The target is a periplasmic heavy metal sensor from unclassified Nitrospirota.

Target sequence: MKRWAISMLVLGTLGTPGPTSAEKPCDDYPESKRKRCETVWKRINADAASEMAQFGRTQLKRRQEGTISQEQHLRENMAFIKHSAEKRLELLSEQMGKK

Starting nanobody sequence: QVQLQESGGGLVQPGGSLRLSCAASGFTSINTVMSWVRQAPGEGREWVSAILGFDGSTYYADSVKGRFTIARDNVKNTLYLLMDSLKSDDTAVYYCARLNFGFRRGSGKLIWGQGTQVTVSS

The two are predicted to dock like this:
Amino acid sequence: MKRWAISMLVLGTLGTPGPTSAEKPCDDYPESKRKRCETVWKRINADAASEMAQFGRTQLKRRQEGTISQEQHLRENMAFIKHSAEKRLELLSEQMGKK
Amino acid sequence: QVQLQESGGGLVQPGGSLRLSCAASGFTSINTVMSWVRQAPGEGREWVSAILGFDGSTYYADSVKGRFTIARDNVKNTLYLLMDSLKSDDTAVYYCARLNFGFRRGSGKLIWGQGTQVTVSS
Repeated sequence: MKRWAISMLVLGTLGTPGPTSAEKPCDDYPESKRKRCETVWKRINADAASEMAQFGRTQLKRRQEGTISQEQHLRENMAFIKHSAEKRLELLSEQMGKK
Repeated sequence: QVQLQESGGGLVQPGGSLRLSCAASGFTSINTVMSWVRQAPGEGREWVSAILGFDGSTYYADSVKGRFTIARDNVKNTLYLLMDSLKSDDTAVYYCARLNFGFRRGSGKLIWGQGTQVTVSS
């Protein structure tokens, strides 16, 4: 199996029915809660920004030094984004459940 | 929903250059991967290039490495594919594709544009 075919399979297998846009997680909340949701979401992403930047720099250095291949770089970065997005969405849900 | 619209295809001679564009609302999300995929007549789809939203890292298929450049403009929400040193083997419909990693509300799926034709012929 070609490694590019693996990338296509990963891109093709993550869909679910009836999308709520991942760029707009606050669309799932009643209008009365959307401004609070947007404020919380912005803070959650700002708090995560340092970790994301550090991960990106570390991975780019590994790629440039030849410690990991392009394919490994892509695979690990995609796994990181997925995990990070899931954690941030869980944190949003938790914080929106507080008064 | 994210909508993708490609443009910039056309007829070009071998050795020539083209720039493809893909307009995409929400393109700048840190949770996304944007990519170019092509399909030649009578063949399956071939992945060409990708760029990750969170750090801007880029990836290329061996068949285009050194000749094609993926780039993004976060102000215009536009993805580009700069194609140099074009060969007849590059003739294909080129699609912009978007993958979102926000699964919490059922939103993680691969979205395709309509495609733009690139023909490399003398």

All structures and binding effects here come from computation, not measurement.

## Gly26 and Asn31

Does swapping the binder's Gly26 to Asn and Asn31 to Ile (numbered sequentially along the chain) make binding tighter, looser or the same?

Prediction: Looser. In CDR1, Asn31 hydrogen-bonds to the target's Arg88, whereas Ile only grazes it. Position 26 loses a faint contact with target Glu23, and the binder shifts. The missing hydrogen bond is a plausible cause, though neither swap is tested alone. The starting design remains the template, the best so far.

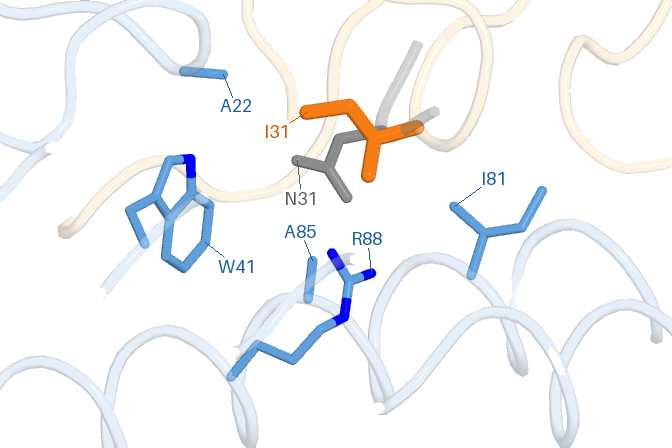
Asn31 to Ile, with the old side chain in gray, the new one in orange, and target residues including Ala22, Ile81 and Arg88 in blue. Only one of the repeated predictions is pictured each time, with dashes for its possible hydrogen bonds; the description keeps to bonds found in a majority of the models.

## Thr58 and Phe101

How do Thr58 to Tyr and Phe101 to Trp alter the interaction?

Prediction: It is greatly diminished. In the template, Phe101 in CDR3 rests against the target's Leu14, Ile81 and Lys82, while Thr58 in CDR2 skims its Arg63 and Gln70. The variant cannot be placed reliably, perhaps because one or both larger side chains do not fit.

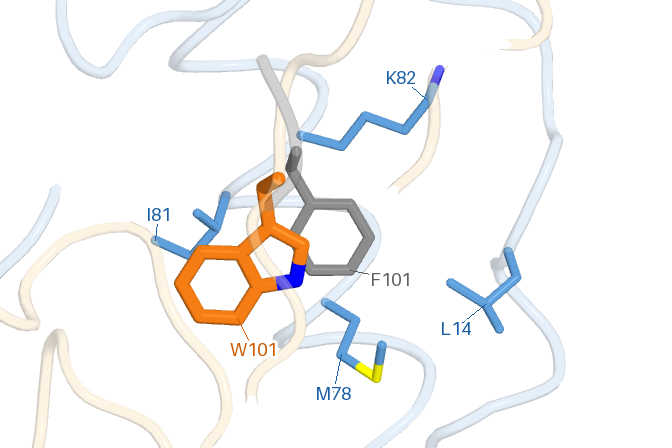
Phe101 to Trp beside target Leu14, Met78, Ile81 and Lys82.

## Lys109

Can the Lys109 to Glu variant out-bind the template?

Prediction: Yes, it can. Lys109 in CDR3 lies against the target's Pro19. Glu instead sits near target Glu23, where two negative charges would normally repel, so the contacts do not explain the gain. This variant becomes the template.

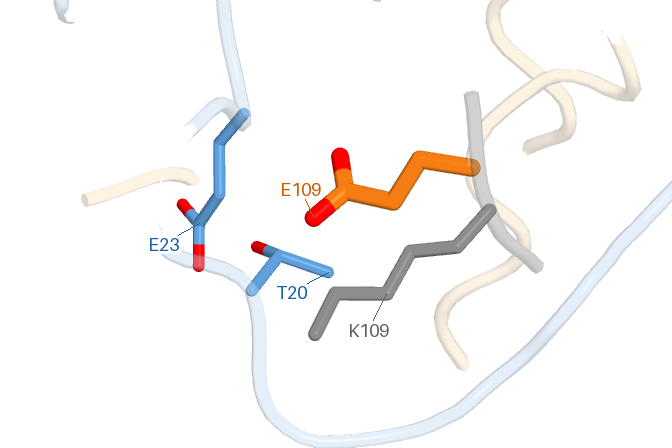
Lys109 to Glu near target Thr20 and Glu23, with the old binder laid onto the new pose.

## Ser57

What is the verdict on Ser57 to Asn: tighter, looser or the same?

Prediction: Much looser. Ser57 in CDR2 only brushes the target's His73 and Asn77, yet with Asn no dependable binding arrangement emerges. There may be room here only for a small side chain.

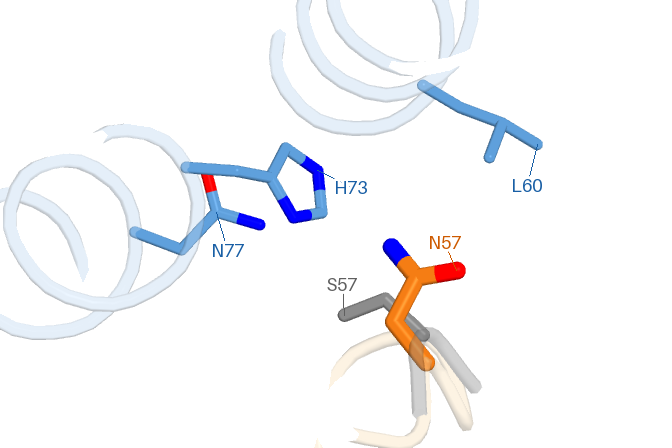
Ser57 to Asn beside target Leu60, His73 and Asn77.

## Asn31, Phe101 and Phe103

What do Asn31 to Asp, Phe101 to Tyr and Phe103 to Leu do to the interaction?

Prediction: They enhance it. Negatively charged Asp31 turns the hydrogen bond with the target's positive Arg88 into a salt bridge. Tyr101 stays against target Ile81 and Lys82, while Leu103 keeps contact with target Ala22 and Glu23 and adds Lys24. The charge pairing probably helps, but the swaps share the credit, and all three enter the template.

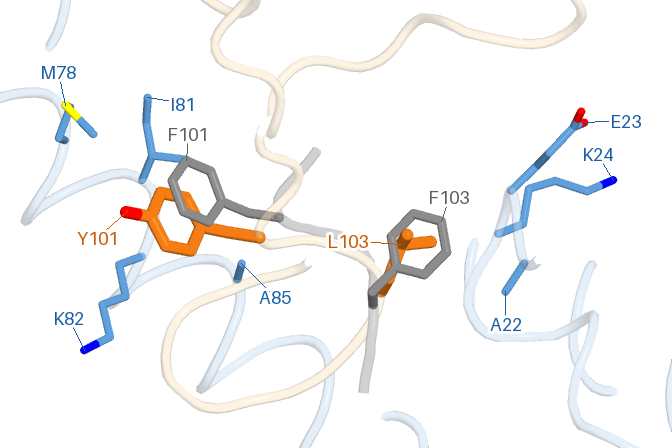
Phe101 to Tyr and Phe103 to Leu among target Ala22, Glu23, Lys24, Ile81 and Lys82.

## Met34 and Asn100

Can a variant with Met34 to Asp and Asn100 to Asp beat the template?

Prediction: Yes, it can. Neither Asp touches the target steadily, and before the swaps only Asn100 grazes it, at Glu23. The benefit seems indirect: the binder shifts, bringing Asp31 against target Ile81 and Arg104 against target Pro25, while Arg105 gains a backbone hydrogen bond with target Glu23. Both swaps are carried forward.

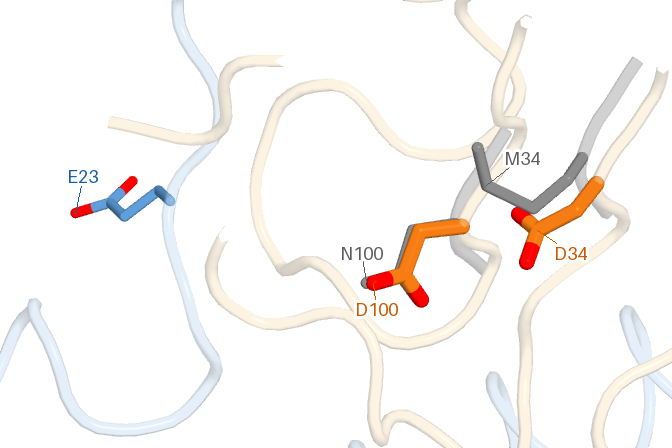
Asn100 to Asp and Met34 to Asp, shown with target Glu23.

## Asp31, Phe54 and Leu99

Is binding tighter, looser or the same with Asp31 to Ser, Phe54 to Tyr and Leu99 to Val?

Prediction: Much looser. Ser31 reduces the salt bridge with target Arg88 to a hydrogen bond. Tyr54 hydrogen-bonds to target Asn77 but loses the target's Phe55 and Phe80, and Val99 drops a faint contact with its Met78. Giving up both charge pairing and nonpolar contact may explain the loss.

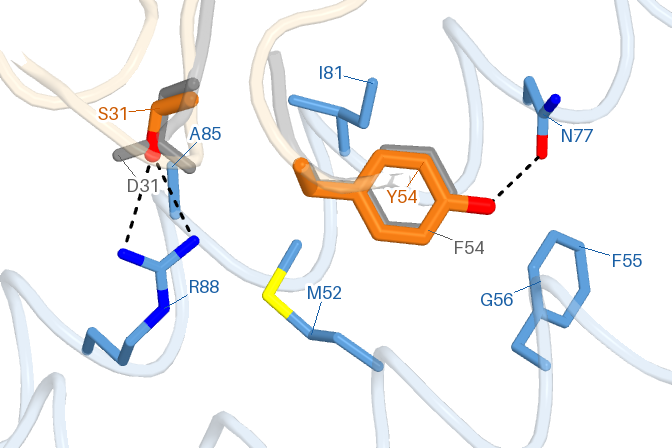
Phe54 to Tyr and Asp31 to Ser near target Met52, Phe55, Asn77, Ile81 and Arg88.

## Leu103 and Glu109

How does the interaction respond to Leu103 to Val and Glu109 to Lys?

Prediction: It is essentially unaltered. Leu103 nestles against target Ala22, Glu23 and Lys24, whereas the shorter Val makes only glancing contacts. Position 109 stays peripheral. The binder's Arg104 and Arg105 lose their backbone bonds to target Glu23, but Arg105 finds target Leu89, which may compensate. The template stays.

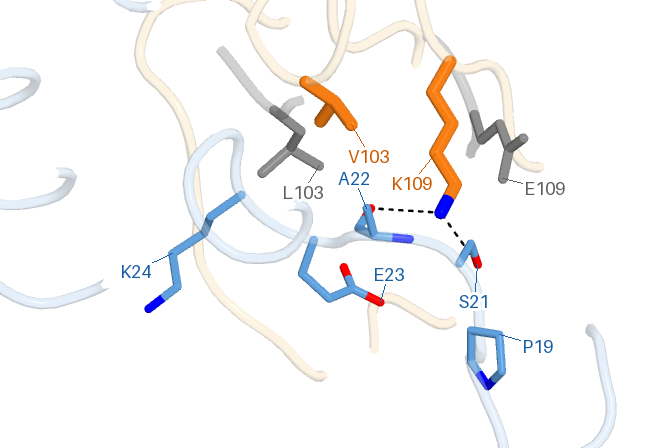
Leu103 to Val and Glu109 to Lys beside target Pro19 and Ser21 through Lys24.

## Tyr101, Leu103 and Arg105

Can Tyr101 to Phe, Leu103 to Ile and Arg105 to Pro together out-bind the template?

Prediction: No, they roughly tie. Phe101 holds target Ile81 and Lys82 but loses Met78, and Ile103 holds target Ala22 and Glu23 but loses Lys24. Pro105, with neither a charge nor a backbone NH, trades the bonds to target Glu23 for contact with Leu89. This part of CDR3 appears adaptable, but the swaps are not kept.

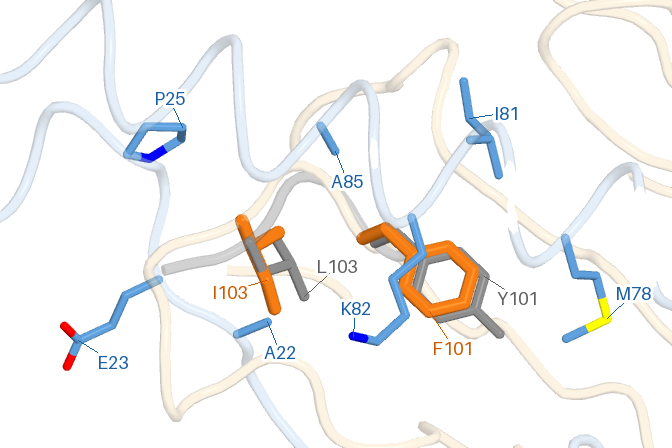
Tyr101 to Phe and Leu103 to Ile among target Ala22, Glu23, Met78, Ile81 and Lys82.

## Phe54 and Tyr101

Do Phe54 to Trp and Tyr101 to Phe leave binding tighter, looser or the same?

Prediction: Much looser. Both new rings touch the same target residues as the old ones, and the binder's Arg105 even gains a salt bridge with target Asp28. The contacts do not account for the drop.

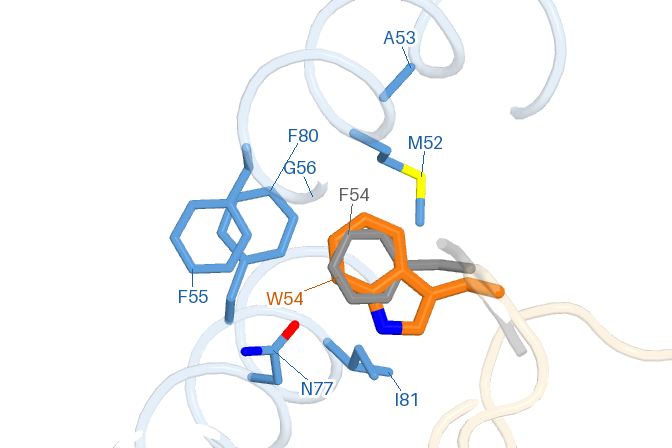
Phe54 to Trp amid target Met52, Phe55, Gly56, Asn77, Phe80 and Ile81.

## Asp31

How does Asp31 to Gly change the interaction?

Prediction: It is sharply diminished. Without a side chain, position 31 loses the salt bridge to target Arg88 and scarcely reaches Ile81. The binder shifts, and its Arg105 loses the backbone bond to target Glu23. This lone swap suggests that Asp31 is an anchor, although glycine's flexibility could also unsettle the loop.

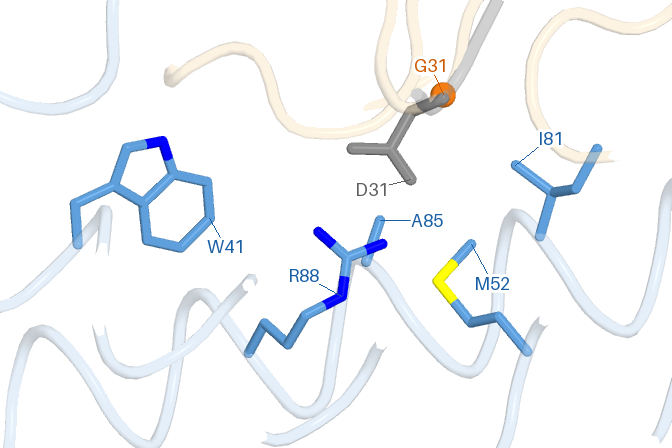
Asp31 to Gly near target Trp41, Met52, Ile81, Ala85 and Arg88.

## Phe54

Can the Phe54 to Asp variant bind more tightly than the template?

Prediction: No, it falls far short. Phe54 in CDR2 occupies a largely nonpolar patch on the target's helices, formed by Met52, Phe55, Gly56, Asn77, Phe80 and Ile81. With Asp, the binder has no convincing placement. A short, charged side chain probably cannot fill that space, and would be costly to bury.

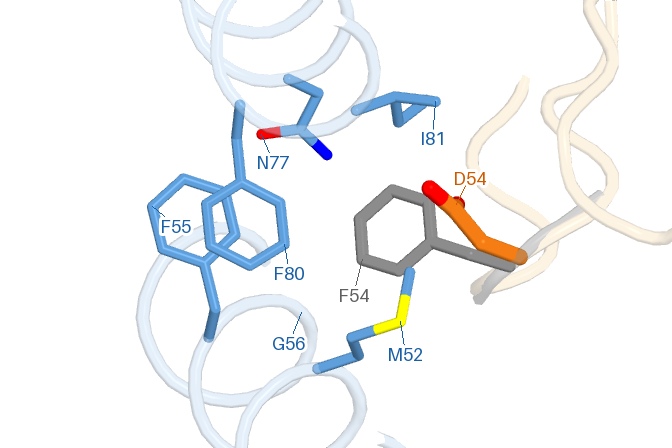
Phe54 to Asp, laid onto the earlier design's pose, with target Met52, Phe55, Phe80 and Ile81.

## Phe54 revisited

What about Phe54 to Trp on its own: tighter, looser or the same?

Prediction: Much looser. Trp reaches the same patch except for target Asn77, a small change in contacts for so large a loss. Its bulkier ring may fit poorly, which could also explain the earlier variant pairing it with Phe101.

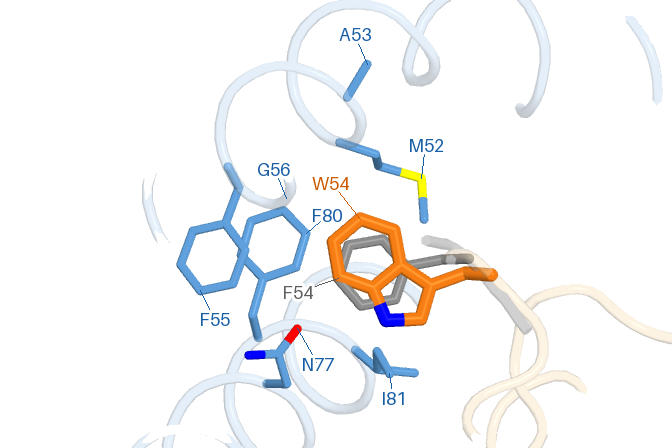
Phe54 to Trp beside target Met52, Phe55, Asn77, Phe80 and Ile81.

## Asp55 and Arg105

What effect do Asp55 to Gly and Arg105 to Ile have on the interaction?

Prediction: They greatly diminish it. Gly55 gives up contact with target Gly56 and a hydrogen bond to target Asn77, which the binder's Phe54 also stops touching. Ile105 leaves target Glu23 for Leu89. Pro105 makes a similar trade in a variant that ties, so suspicion falls on Gly55, without proof.

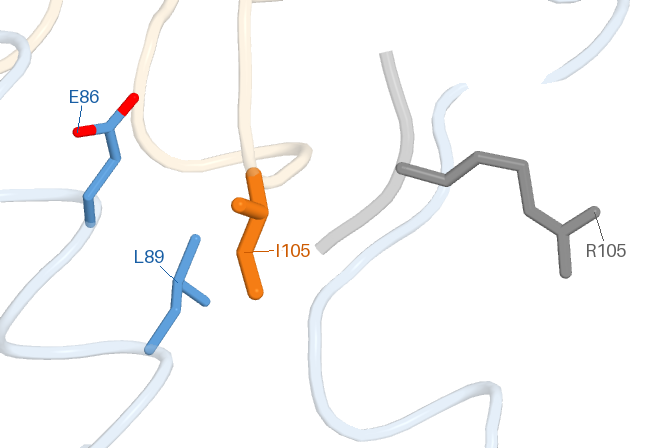
Arg105 to Ile near target Glu86 and Leu89, with the old binder laid onto the new pose.

## Asp31 and Phe54

Can a variant with Asp31 to Asn and Phe54 to Trp out-bind the template?

Prediction: No, it falls well short. Neutral Asn31 offers target Arg88 a hydrogen bond in place of the salt bridge. The binder shifts, and Trp54 loses the target's Phe55, Gly56 and Phe80. Since Trp54 is costly alone, the share due to Asn31 is unclear.

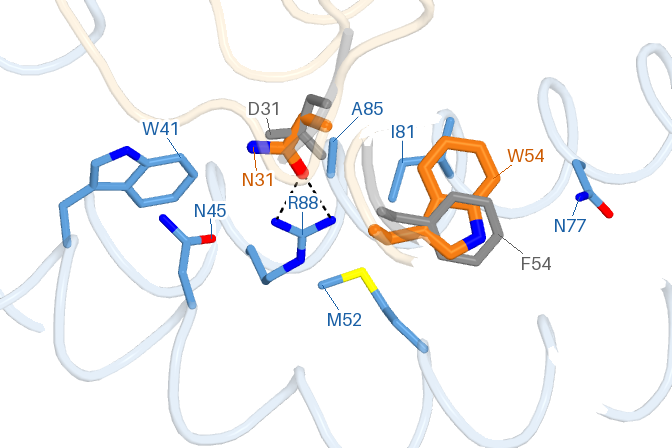
Phe54 to Trp and Asp31 to Asn near target Met52, Asn77, Ile81 and Arg88.

## Ser35

Does Ser35 to Gly make binding tighter, looser or the same?

Prediction: Much looser. Neither Ser nor Gly at this CDR1 position stays in touch with the target, so the effect appears indirect. The binder shifts, its Arg104 comes off target Pro25, and its Arg105 loses both packing and a backbone hydrogen bond with target Glu23. Ser35 may help hold the binding loops in shape, which the more flexible Gly might do less well. The swap is not kept.

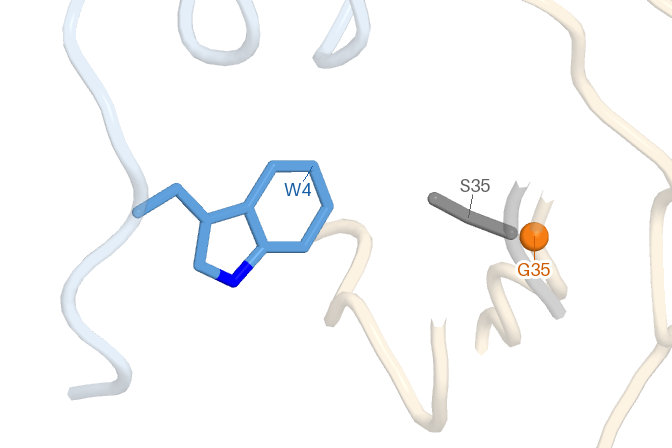
Ser35 to Gly, shown with target Trp4.

## What this target wants

The best design combines Asn31 to Asp, Met34 to Asp, Asn100 to Asp, Phe101 to Tyr, Phe103 to Leu and Lys109 to Glu. It is predicted to bind far better than the start, with a confidently modelled interface.

Final sequence: QVQLQESGGGLVQPGGSLRLSCAASGFTSIDTVDSWVRQAPGEGREWVSAILGFDGSTYYADSVKGRFTIARDNVKNTLYLLMDSLKSDDTAVYYCARLDYGLRRGSGELIWGQGTQVTVSS

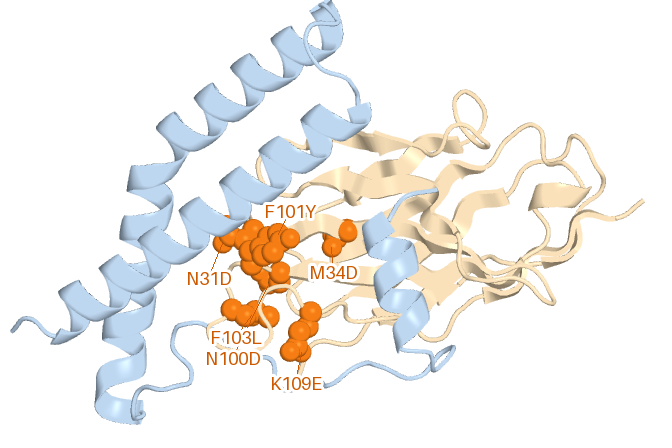
The final complex, with the target in pale blue, the binder in pale orange and side chains that differ from the start as orange spheres.

The predictions favor a binder with Phe54 in the nonpolar patch on the target's helices and an acidic Asp31 facing target Arg88. They also favor leaving the surrounding CDR2 intact, with Asp55 hydrogen-bonding to target Asn77 and a small Ser at 57. The binder's Leu52 and Tyr59 add nearby contacts, though neither is varied.

CDR3 has more latitude. Tyr or Phe at 101 can cover target Ile81 and Lys82, and Leu, Ile or Val at 103 can sit by the target loop around Glu23, at least in the combinations tried. Ser35, Glu109 and the pair of Asp34 and Asp100 are favored too, without clear attractive contacts of their own.

The predictions argue against Trp or Asp at 54, Gly at 31 or 35, and Asn at 57, each of which is very costly alone.